# Nanobody variants against a phage XkdN-like tail assembly chaperone

The target is the phage XkdN-like tail assembly chaperone protein (TAC) from Streptosporangiaceae.

Target sequence: MNLISKDELWQVAADLPWEDVMLRRPPNGDVIGVMRLRGLTGAEVNEWQEQATEGNGKRRKQSKHAMALLVVKSTINEDGSQFFDAKDVLKVSQMPSYVLLQLTEVAMTLSGLGDDDEAKELIEGFVEGPSEGSTSD

Starting nanobody, numbered sequentially along the chain: EVQLLESGGGEVQPGGSLRLSCAASGFTFSLWRLSWYRQAPGKQREWVSHIKSNGSTGYAESVKGRFTISRDNAKNTLYLQMSSLRAEDTAVYYCARVGYRRELRPIVWGQGTLVTVKP

Co-folded model of the target and the binder:
């Protein structure tokens, strides 16, 4: 096993994973279009988590814009530039849920957050109630 | 373009072993949770095992101790090592790319590979 060089490490930072998402309209699955999503940097994940969390005192509530914020940050043009700007968050939040859910599924996974309980709570949770003891699963 | 292709199925005697493979393409394999499902004739498709991106695994009670799921991220391949096979393990086996939602369900399926355990 070889320790990574700095040059190798910066290649990881330059090569964020991406995927073209073929959006489909349920129930027939007609293609609406194709969007390109990329994984976020660590700084972008931190920013997303801060922006998606509304805090007041000791308890925070999930922002209802968490999915839209993630989609806006993750969506790119073919040349790698941002597809959305920050003003688009409200419009994106008002898109049909089946569009947001398709995009969010991929965006979360590309950023390595698909198995991250905190990140999933930001996306799923309108409110997370107390959970009973669960299996390791 | 996301594709999953199973192989390694066949006929085997009770107590025998098989290793199933699932070759994946069109996505960043290492980031996704993957699962094996199976469907016996006339029955509903049932979950067998999963492996998360961090390598942690889970198994259905009916296969614990007999089946081992693994992944090779360098080869974009998912495996299922099956041993101590029984007649009730006869089924078409499918690999799947699994979403993260609470109802954890496959979002992409392979075409399946048939495993037959002869009586």
């Amino acid at each position: 096993m070889n320790l990574i060089s700095k040059d190798e490490l910066w290649q990881v930072a330059a090569d964020l994973p991406w995927e073209d998402v073929m959006l489909r309209r349920p129930p027939n699955g007609d293609v609406i279009g194709v969007m390109r999503l990329r994984g976020l940097t660590g700084a972008e994940v931190n920013e997303w988590q801060e922006q998606a969390t509304e805090g007041n005192g000791k308890r925070r509530k999930q922002s209802k814009h968490a999915m839209a914020l993630l989609v806006v940050k993750s969506t790119i043009n073919e040349d790698g530039s941002q597809f959305f700007d920050a003003k688009d968050v409200l419009k994106v939040s008002q898109m049909p849920s089946y569009v947001l859910l398709q995009l969010t599924e991929v965006a979360m996974t590309l950023s390595g957050l698909g198995d991250d309980d905190e990140a999933k709570e930001l996306i799923e949770g309108f409110v997370e109630g107390p959970s009973e003891g669960s299996t390791s699963d | 373009e996301v594709q999953l292709l199973e192989s390694g199925g066949g006929e085997v005697q009770p107590g025998g072993s098989l290793r199933l493979s699932c070759a994946a393409s069109g996505f960043t394999f290492s980031l996704w949770r993957l699962s094996w499902y199976r469907q016996a004739p006339g029955k509903q498709r049932e979950w067998v095992s999963h492996i998360k991106s961090n390598g942690s695994t889970g198994y259905a009670e009916s296969v614990k101790g007999r089946f081992t799921i693994s992944r090779d991220n360098a080869k974009n391949t998912l495996y299922l090592q099956m041993s101590s096979l029984r007649a009730e393990d006869t089924a078409v086996y499918y690999c799947a790319r699994v979403g993260y939602r609470r109802e954890l369900r496959p979002i992409v399926w392979g075409q399946g590979t048939l495993v037959t355990v002869k009586p």

All structures and binding changes here are computed predictions, not measurements.

## Mutant 1: W to Y at position 32

Binder W32, in CDR1, becomes a smaller aromatic residue. Its contacts are unknown because the starting design has no reliable placement on the target. Incorporating the mutation is predicted to reduce affinity. The mutant cannot be placed either, so no contact explains the loss.

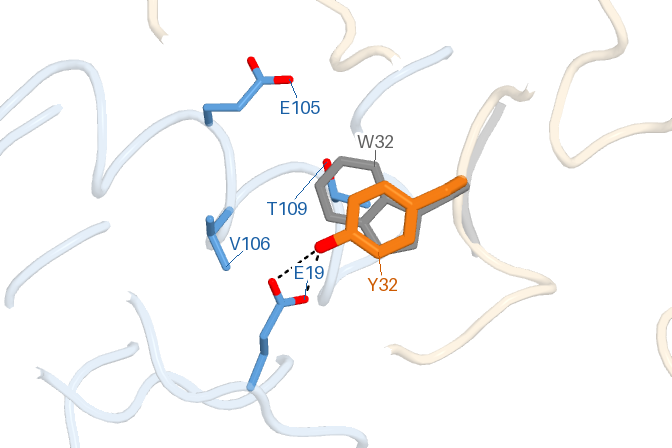
W to Y at position 32, with the old side chain gray, the new one orange, and target E19, E105, V106 and T109 blue. Each close-up shows one of several predicted models, with close polar atoms joined by dashes; only those that persist from model to model count as bonds in the text.

## Mutant 2: S to Y at position 53

In CDR2 of the starting design, the small S53, whose partners are undefined, becomes a bulky tyrosine. Under this mutation, predicted binding is worse. The ring may be hard to accommodate, but the pose is too uncertain to tell.

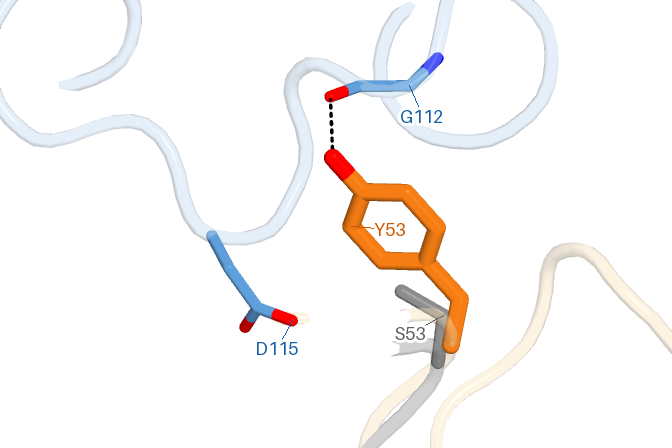
S to Y at position 53, with target G112 and D115.

## Mutant 3: L to F at position 31

Binder L31 in CDR1, also without assigned contacts, trades its branched side chain for an aromatic ring. Owing to the mutation, the modelled complex weakens. No dependable pose emerges, though extra hydrophobic bulk appears unhelpful here.

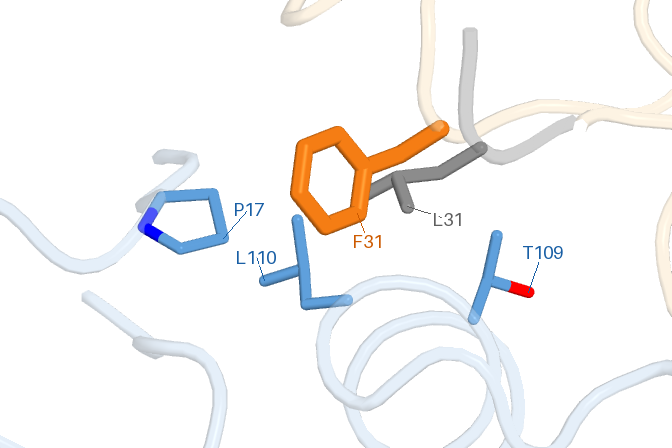
L to F at position 31, with target P17, T109 and L110.

## Mutant 4: W to F at position 32

Binder W32, its contacts unresolved, becomes phenylalanine, which has no polar group. Predicted binding deteriorates after the change, and the placement stays uncertain. Since tyrosine also falls short, the size or shape of tryptophan may matter more than aromatic character alone.

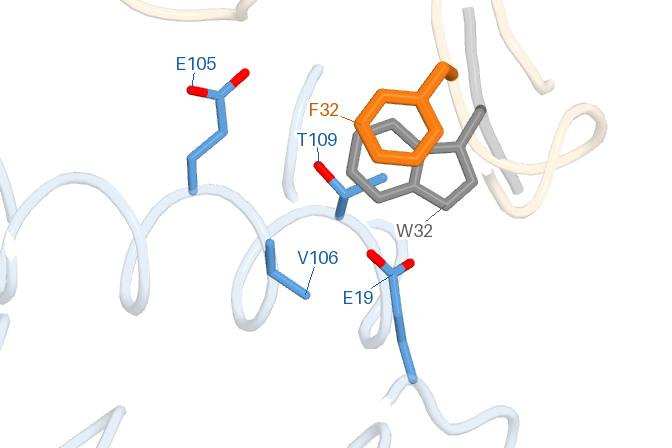
W to F at position 32, with target E19, E105, V106 and T109.

## Mutant 5: K to R at position 52

Binder K52 in CDR2 has no known partner, and arginine preserves its positive charge. Incorporating the mutation is expected to leave affinity about the same. R52 only grazes target D115, probably too lightly to matter. The starting design remains the best design so far.

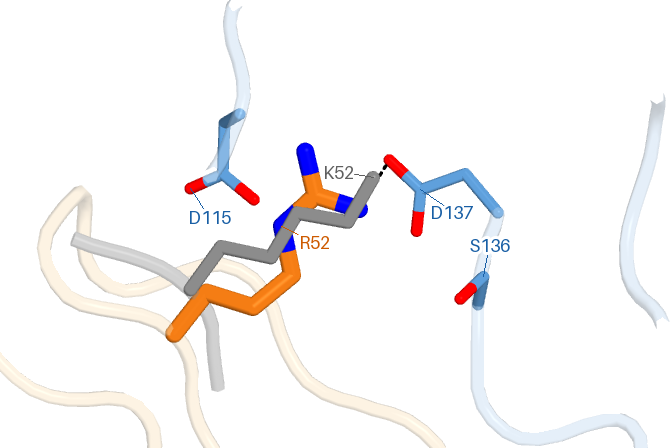
K to R at position 52, with target D115, S136 and D137.

## Mutant 6: T to F at position 28

Binder T28, a small polar CDR1 residue with undetermined contacts, becomes large and hydrophobic. Under this mutation, computed binding is worse. Without a trustworthy pose, the cause stays open.

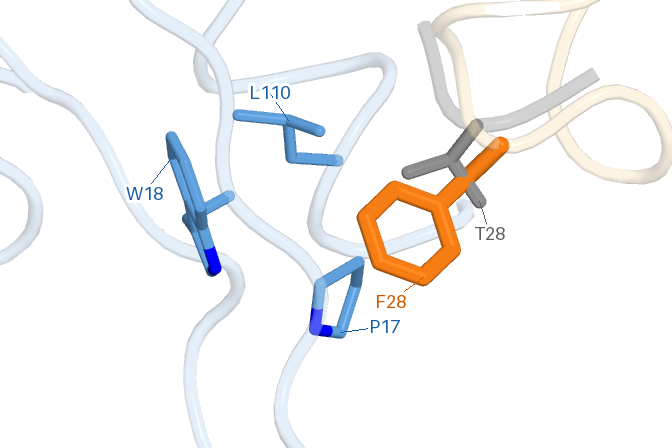
T to F at position 28, with target P17, W18 and L110.

## Mutant 7: L to D at position 31

Binder L31, with no established partners, becomes a short, negatively charged aspartate. With this mutation, the predicted complex weakens. The pose is again unresolved, but the losses with both aspartate and phenylalanine suggest a preference for a medium-sized aliphatic side chain.

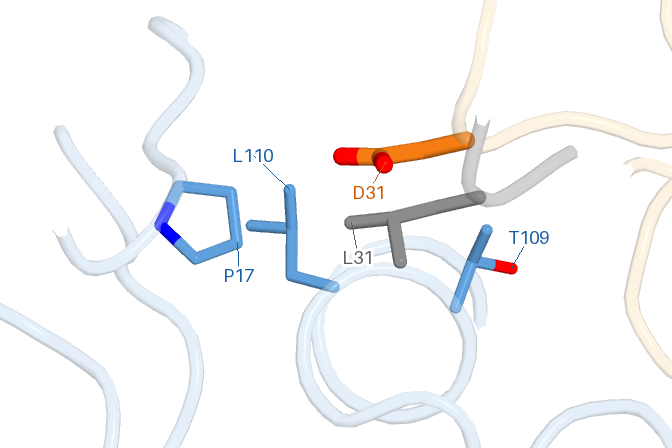
L to D at position 31, with target P17, T109 and L110.

## Mutant 8: G to A at position 99

Binder G99 in CDR3, whose contacts are unknown, gains a methyl group. Modelled binding deteriorates after the mutation. There is no firm pose to inspect, though the loop may need the small size or backbone freedom of glycine.

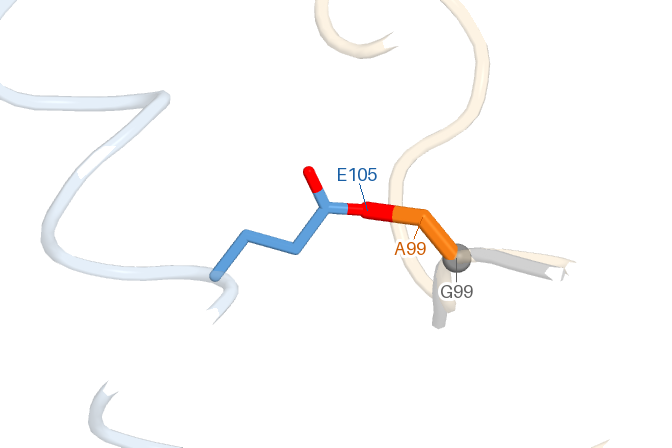
G to A at position 99, with target E105.

## Mutant 9: P to L at position 106

P106, in CDR3 of the still unplaced starting design, becomes leucine. Incorporating this mutation is predicted to boost affinity greatly.

The nanobody now takes a defined pose, with L106 resting against L101, Q102 and E105 on a target helix. Leucine probably supplies hydrophobic reach that proline lacks, and removing proline's backbone constraint may also let CDR3 fit the helix. This mutant becomes the best design so far.

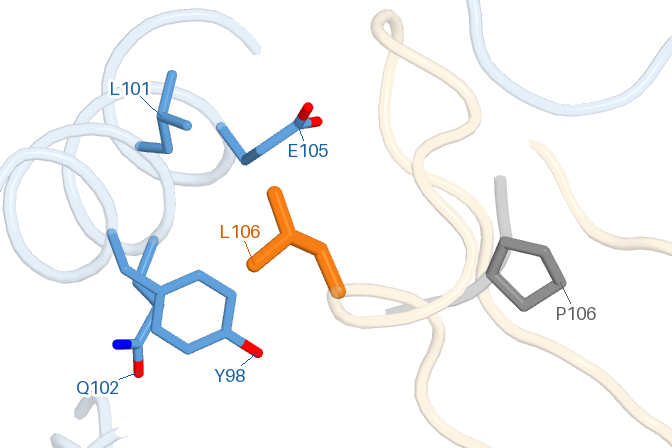
P to L at position 106, with the old binder overlaid on the new pose beside target Y98, L101, Q102 and E105.

## Mutant 10: V to K at position 98 and Y to L at position 100

Both positions lie in CDR3. Binder V98 touches target E132. Binder Y100 lies against target E105, M108, G114, K120 and F126, and its backbone hydrogen-bonds to E105. Under the paired mutations, predicted binding is far worse than for the best design so far.

The defined pose is lost. Leucine may cover too little of the ring's patch, or lysine may disturb the loop despite the acidic residue nearby. The effects cannot be separated, and neither mutation is kept.

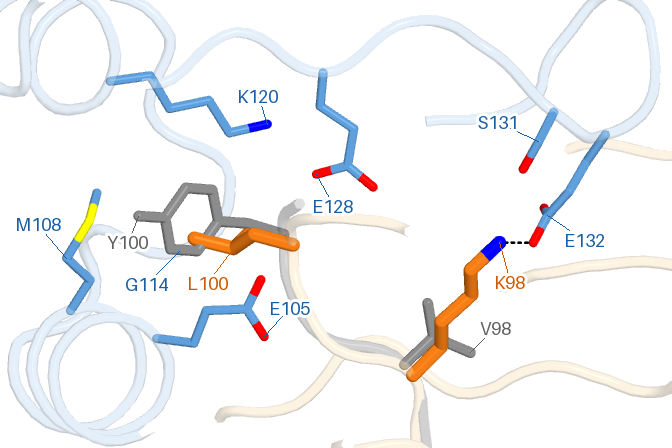
V to K at position 98 and Y to L at position 100, with target E105, M108, G114, K120 and E132.

## Mutant 11: Y to F at position 100 and R to F at position 105

Binder Y100, on the patch around target M108 and K120, loses its hydroxyl. Binder R105, also in CDR3, has no persistent contact and becomes aromatic. Owing to these mutations, the modelled complex strengthens.

F100 retains the tyrosine's contacts and adds target I123, while F105 settles against target P26, Y98, L101 and Q102. Binder R101 gains a hydrogen bond to the backbone of target L101, binder R102 pairs backbone to backbone with target G129, and binder I107 meets target P130. Greater burial of nonpolar surface is a plausible reason, although neither mutation can take the credit alone. Both are carried forward alongside L106.

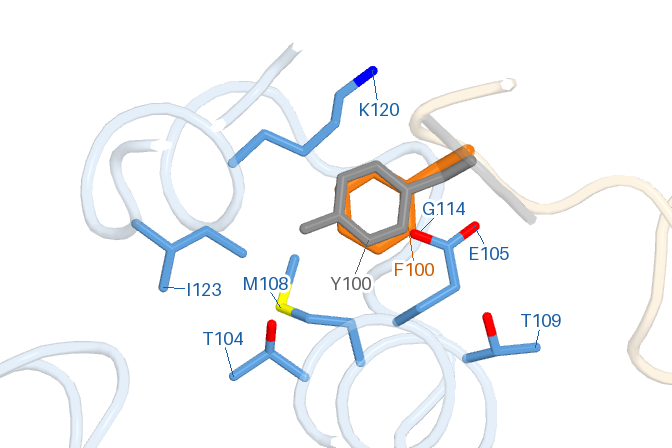
Y to F at position 100, with target E105, M108, G114, K120 and I123.

## Mutant 12: R to N at position 33

Binder R33 in CDR1 forms a salt bridge with target E132, and asparagine is shorter and neutral. Predicted binding improves after the mutation.

N33 makes no lasting contact, and the pose shifts. Binder S35 and Y37 lose their hydrogen bonds to target E132, and binder R101 loses a backbone hydrogen bond with target G129. These losses do not explain the gain, though releasing this stretch of the target may let the nanobody sit better elsewhere. N33 joins the best design so far.

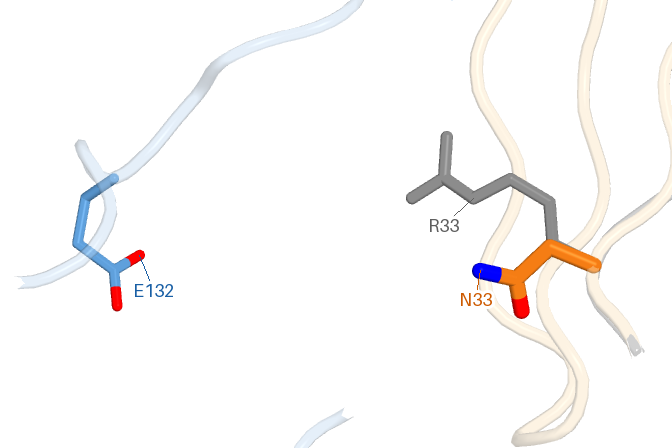
R to N at position 33, with target E132.

## Mutant 13: R to L at position 101

Binder R101 in CDR3 forms salt bridges with target E105 and E124 and hydrogen-bonds to target T104 and the backbone of target L101. It also lies against L101 and E105, with its own backbone bonded to E105. Incorporating leucine is predicted to reduce affinity sharply.

The leucine keeps only the backbone bond and packing with target E105. The pose moves, and binder G99 loses its backbone bond to that glutamate. A hydrophobic side chain apparently cannot replace the charge and hydrogen bonding of arginine, so R101 stays.

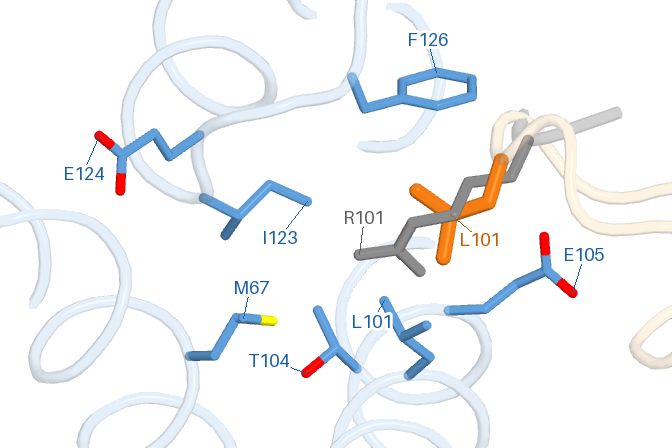
R to L at position 101, with target L101, T104, E105 and E124.

## Mutant 14: F to H at position 100

Binder F100 contacts target E105, M108, G114, K120 and I123, with a backbone hydrogen bond to E105. Under the change to histidine, computed binding is far worse.

H100 holds on to E105 and G114 but loses M108, K120 and I123. Neighbouring binder R101 also loses hydrogen bonds to target L101, T104 and E105. The smaller, more polar ring probably fills this largely nonpolar patch poorly and leaves the arginine less well positioned. F100 is retained.

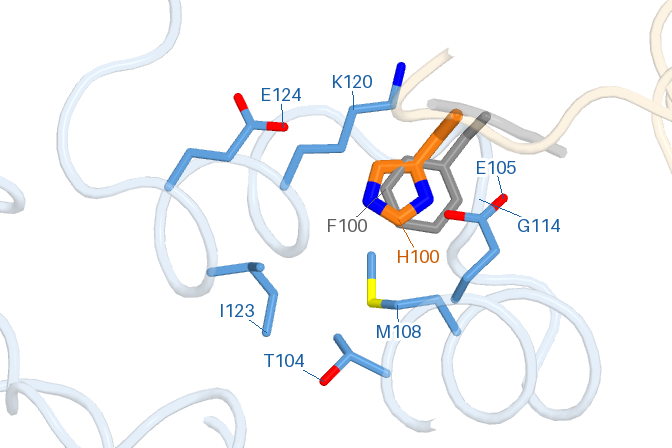
F to H at position 100, with target E105, M108, G114, K120 and I123.

## Mutant 15: F to R at position 27 and W to H at position 32

In CDR1, binder F27 rests on target strand residue E19, and binder W32 covers target helix residues E105, V106 and T109. Owing to the two mutations, the predicted complex weakens greatly.

R27 lies against target W18, while H32 merely brushes target E19 and T109. In the shifted pose, binder T28 hydrogen-bonds to target E19 and touches L110, and binder K52 forms a salt bridge with target D115. However, binder G99 loses its bond to target E105, and binder R101 loses its hold on target L101. The new contacts seem not to compensate for a looser grip on the helix. This fits the earlier losses at position 32, but position 27 may share the blame. Neither mutation is kept.

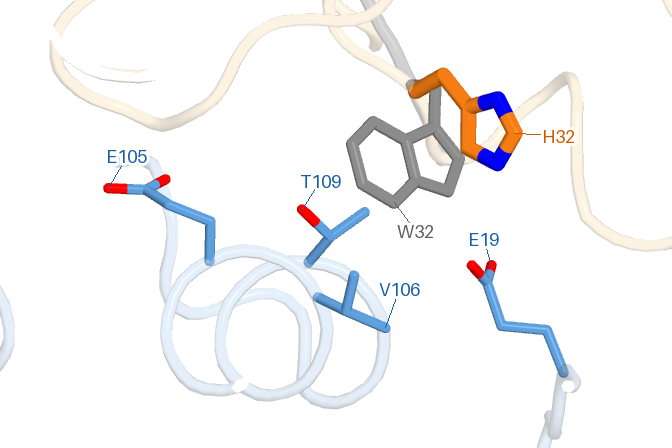
W to H at position 32, with target E19, E105, V106 and T109.

## Mutant 16: S to A at position 35

Binder S35 in CDR1 has no regular target partner in the best design so far. Modelled binding remains comparable after the change to alanine. A35 also lacks a stable contact, suggesting that the hydroxyl contributes little in this pose. The mutation is not carried forward.

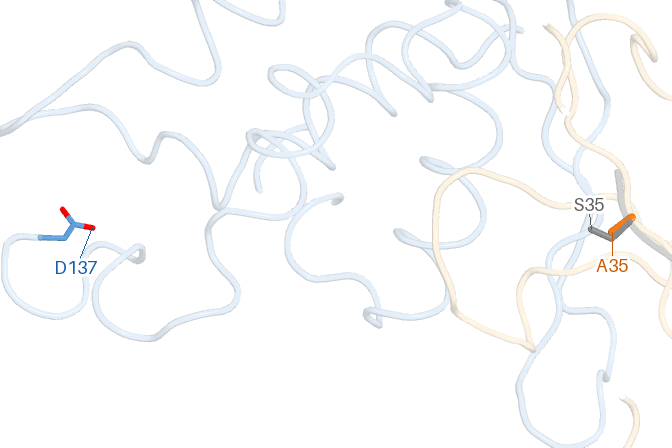
S to A at position 35, with target D137.

## Mutant 17: R to E at position 101 and R to Q at position 102

The charge of binder R101, which bridges target E105 and E124, is reversed. Its CDR3 neighbour R102, now without a consistent contact, becomes neutral. Incorporating both mutations is expected to reduce affinity severely.

The pose changes, with E101 forming a salt bridge to target K120 and Q102 of the binder finding no stable partner. Binder F105 loses target Q102, and binder L106 loses target L101. Repulsion from the target's glutamates is a likely cause, although an effect of position 102 cannot be excluded. Both arginines stay.

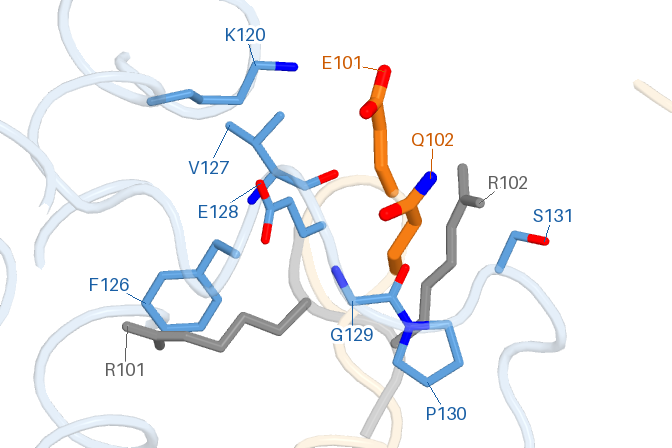
R to E at position 101 and R to Q at position 102, with the old binder overlaid on the new pose beside target K120 and F126 through S131.

## Mutant 18: R to K at position 101

Lysine preserves the positive charge of binder R101, which engages target L101, T104, E105 and E124. Under this mutation, predicted binding is worse.

K101 only skims target L101, E105 and E124. Charge alone seems insufficient: arginine's longer reach and flat guanidinium group can serve several hydrogen-bond acceptors at once. The best design so far is unchanged.

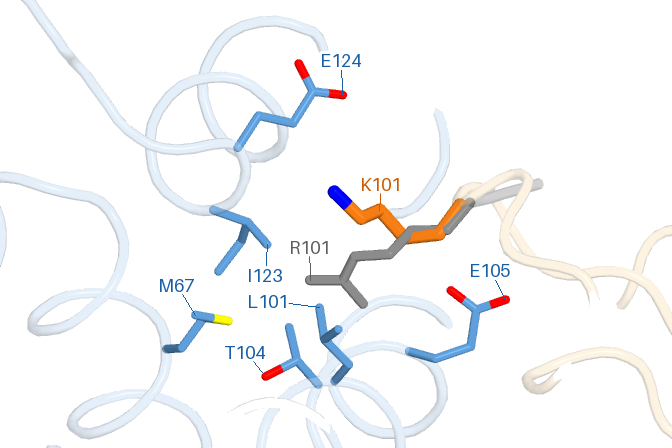
R to K at position 101, with target L101, T104, E105 and E124.

## The final design and what the predictions favor

Mutant 12 ranks best overall, with a confidently modelled interface and far better predicted binding than the start. It carries R to N at position 33, Y to F at position 100, R to F at position 105 and P to L at position 106.

Final sequence: EVQLLESGGGEVQPGGSLRLSCAASGFTFSLWNLSWYRQAPGKQREWVSHIKSNGSTGYAESVKGRFTISRDNAKNTLYLQMSSLRAEDTAVYYCARVGFRRELFLIVWGQGTLVTVKP

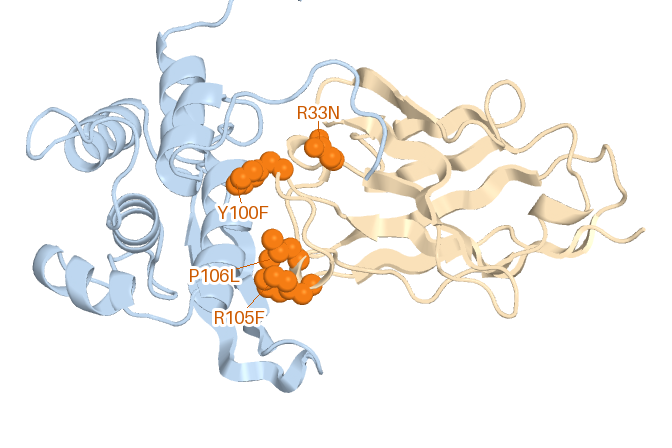
The whole final complex, with the target pale blue, the binder pale orange and the side chains that differ from the start as orange spheres.

The predictions favor a binder whose CDR3 grips the target's helical surface from Y98 to T109. Leucine at binder position 106 brings a large predicted gain over proline by itself. Arginine suits position 101, between target E105 and E124, and phenylalanines at positions 100 and 105, favored as a pair, cover the patches around target M108 and Y98 respectively. Target E105 is central, accepting hydrogen bonds from the backbones of binder G99, F100 and R101.

In CDR1, the predictions favor tryptophan at position 32 against target V106 and T109, leucine at 31 against target P17 and L110, and asparagine over arginine at 33. Binder F27 and R97 meet target E19, and binder E1 touches target M22, but their separate contributions are untested.

The predictions disfavor smaller rings at binder position 32, histidine at 100, alanine at 99, phenylalanine or aspartate at 31, the aromatic replacements at 28 and 53, and every tested substitute for R101, even lysine. They favor preserving the fit on the helix over collecting outlying salt bridges, such as those to target D115 or E132.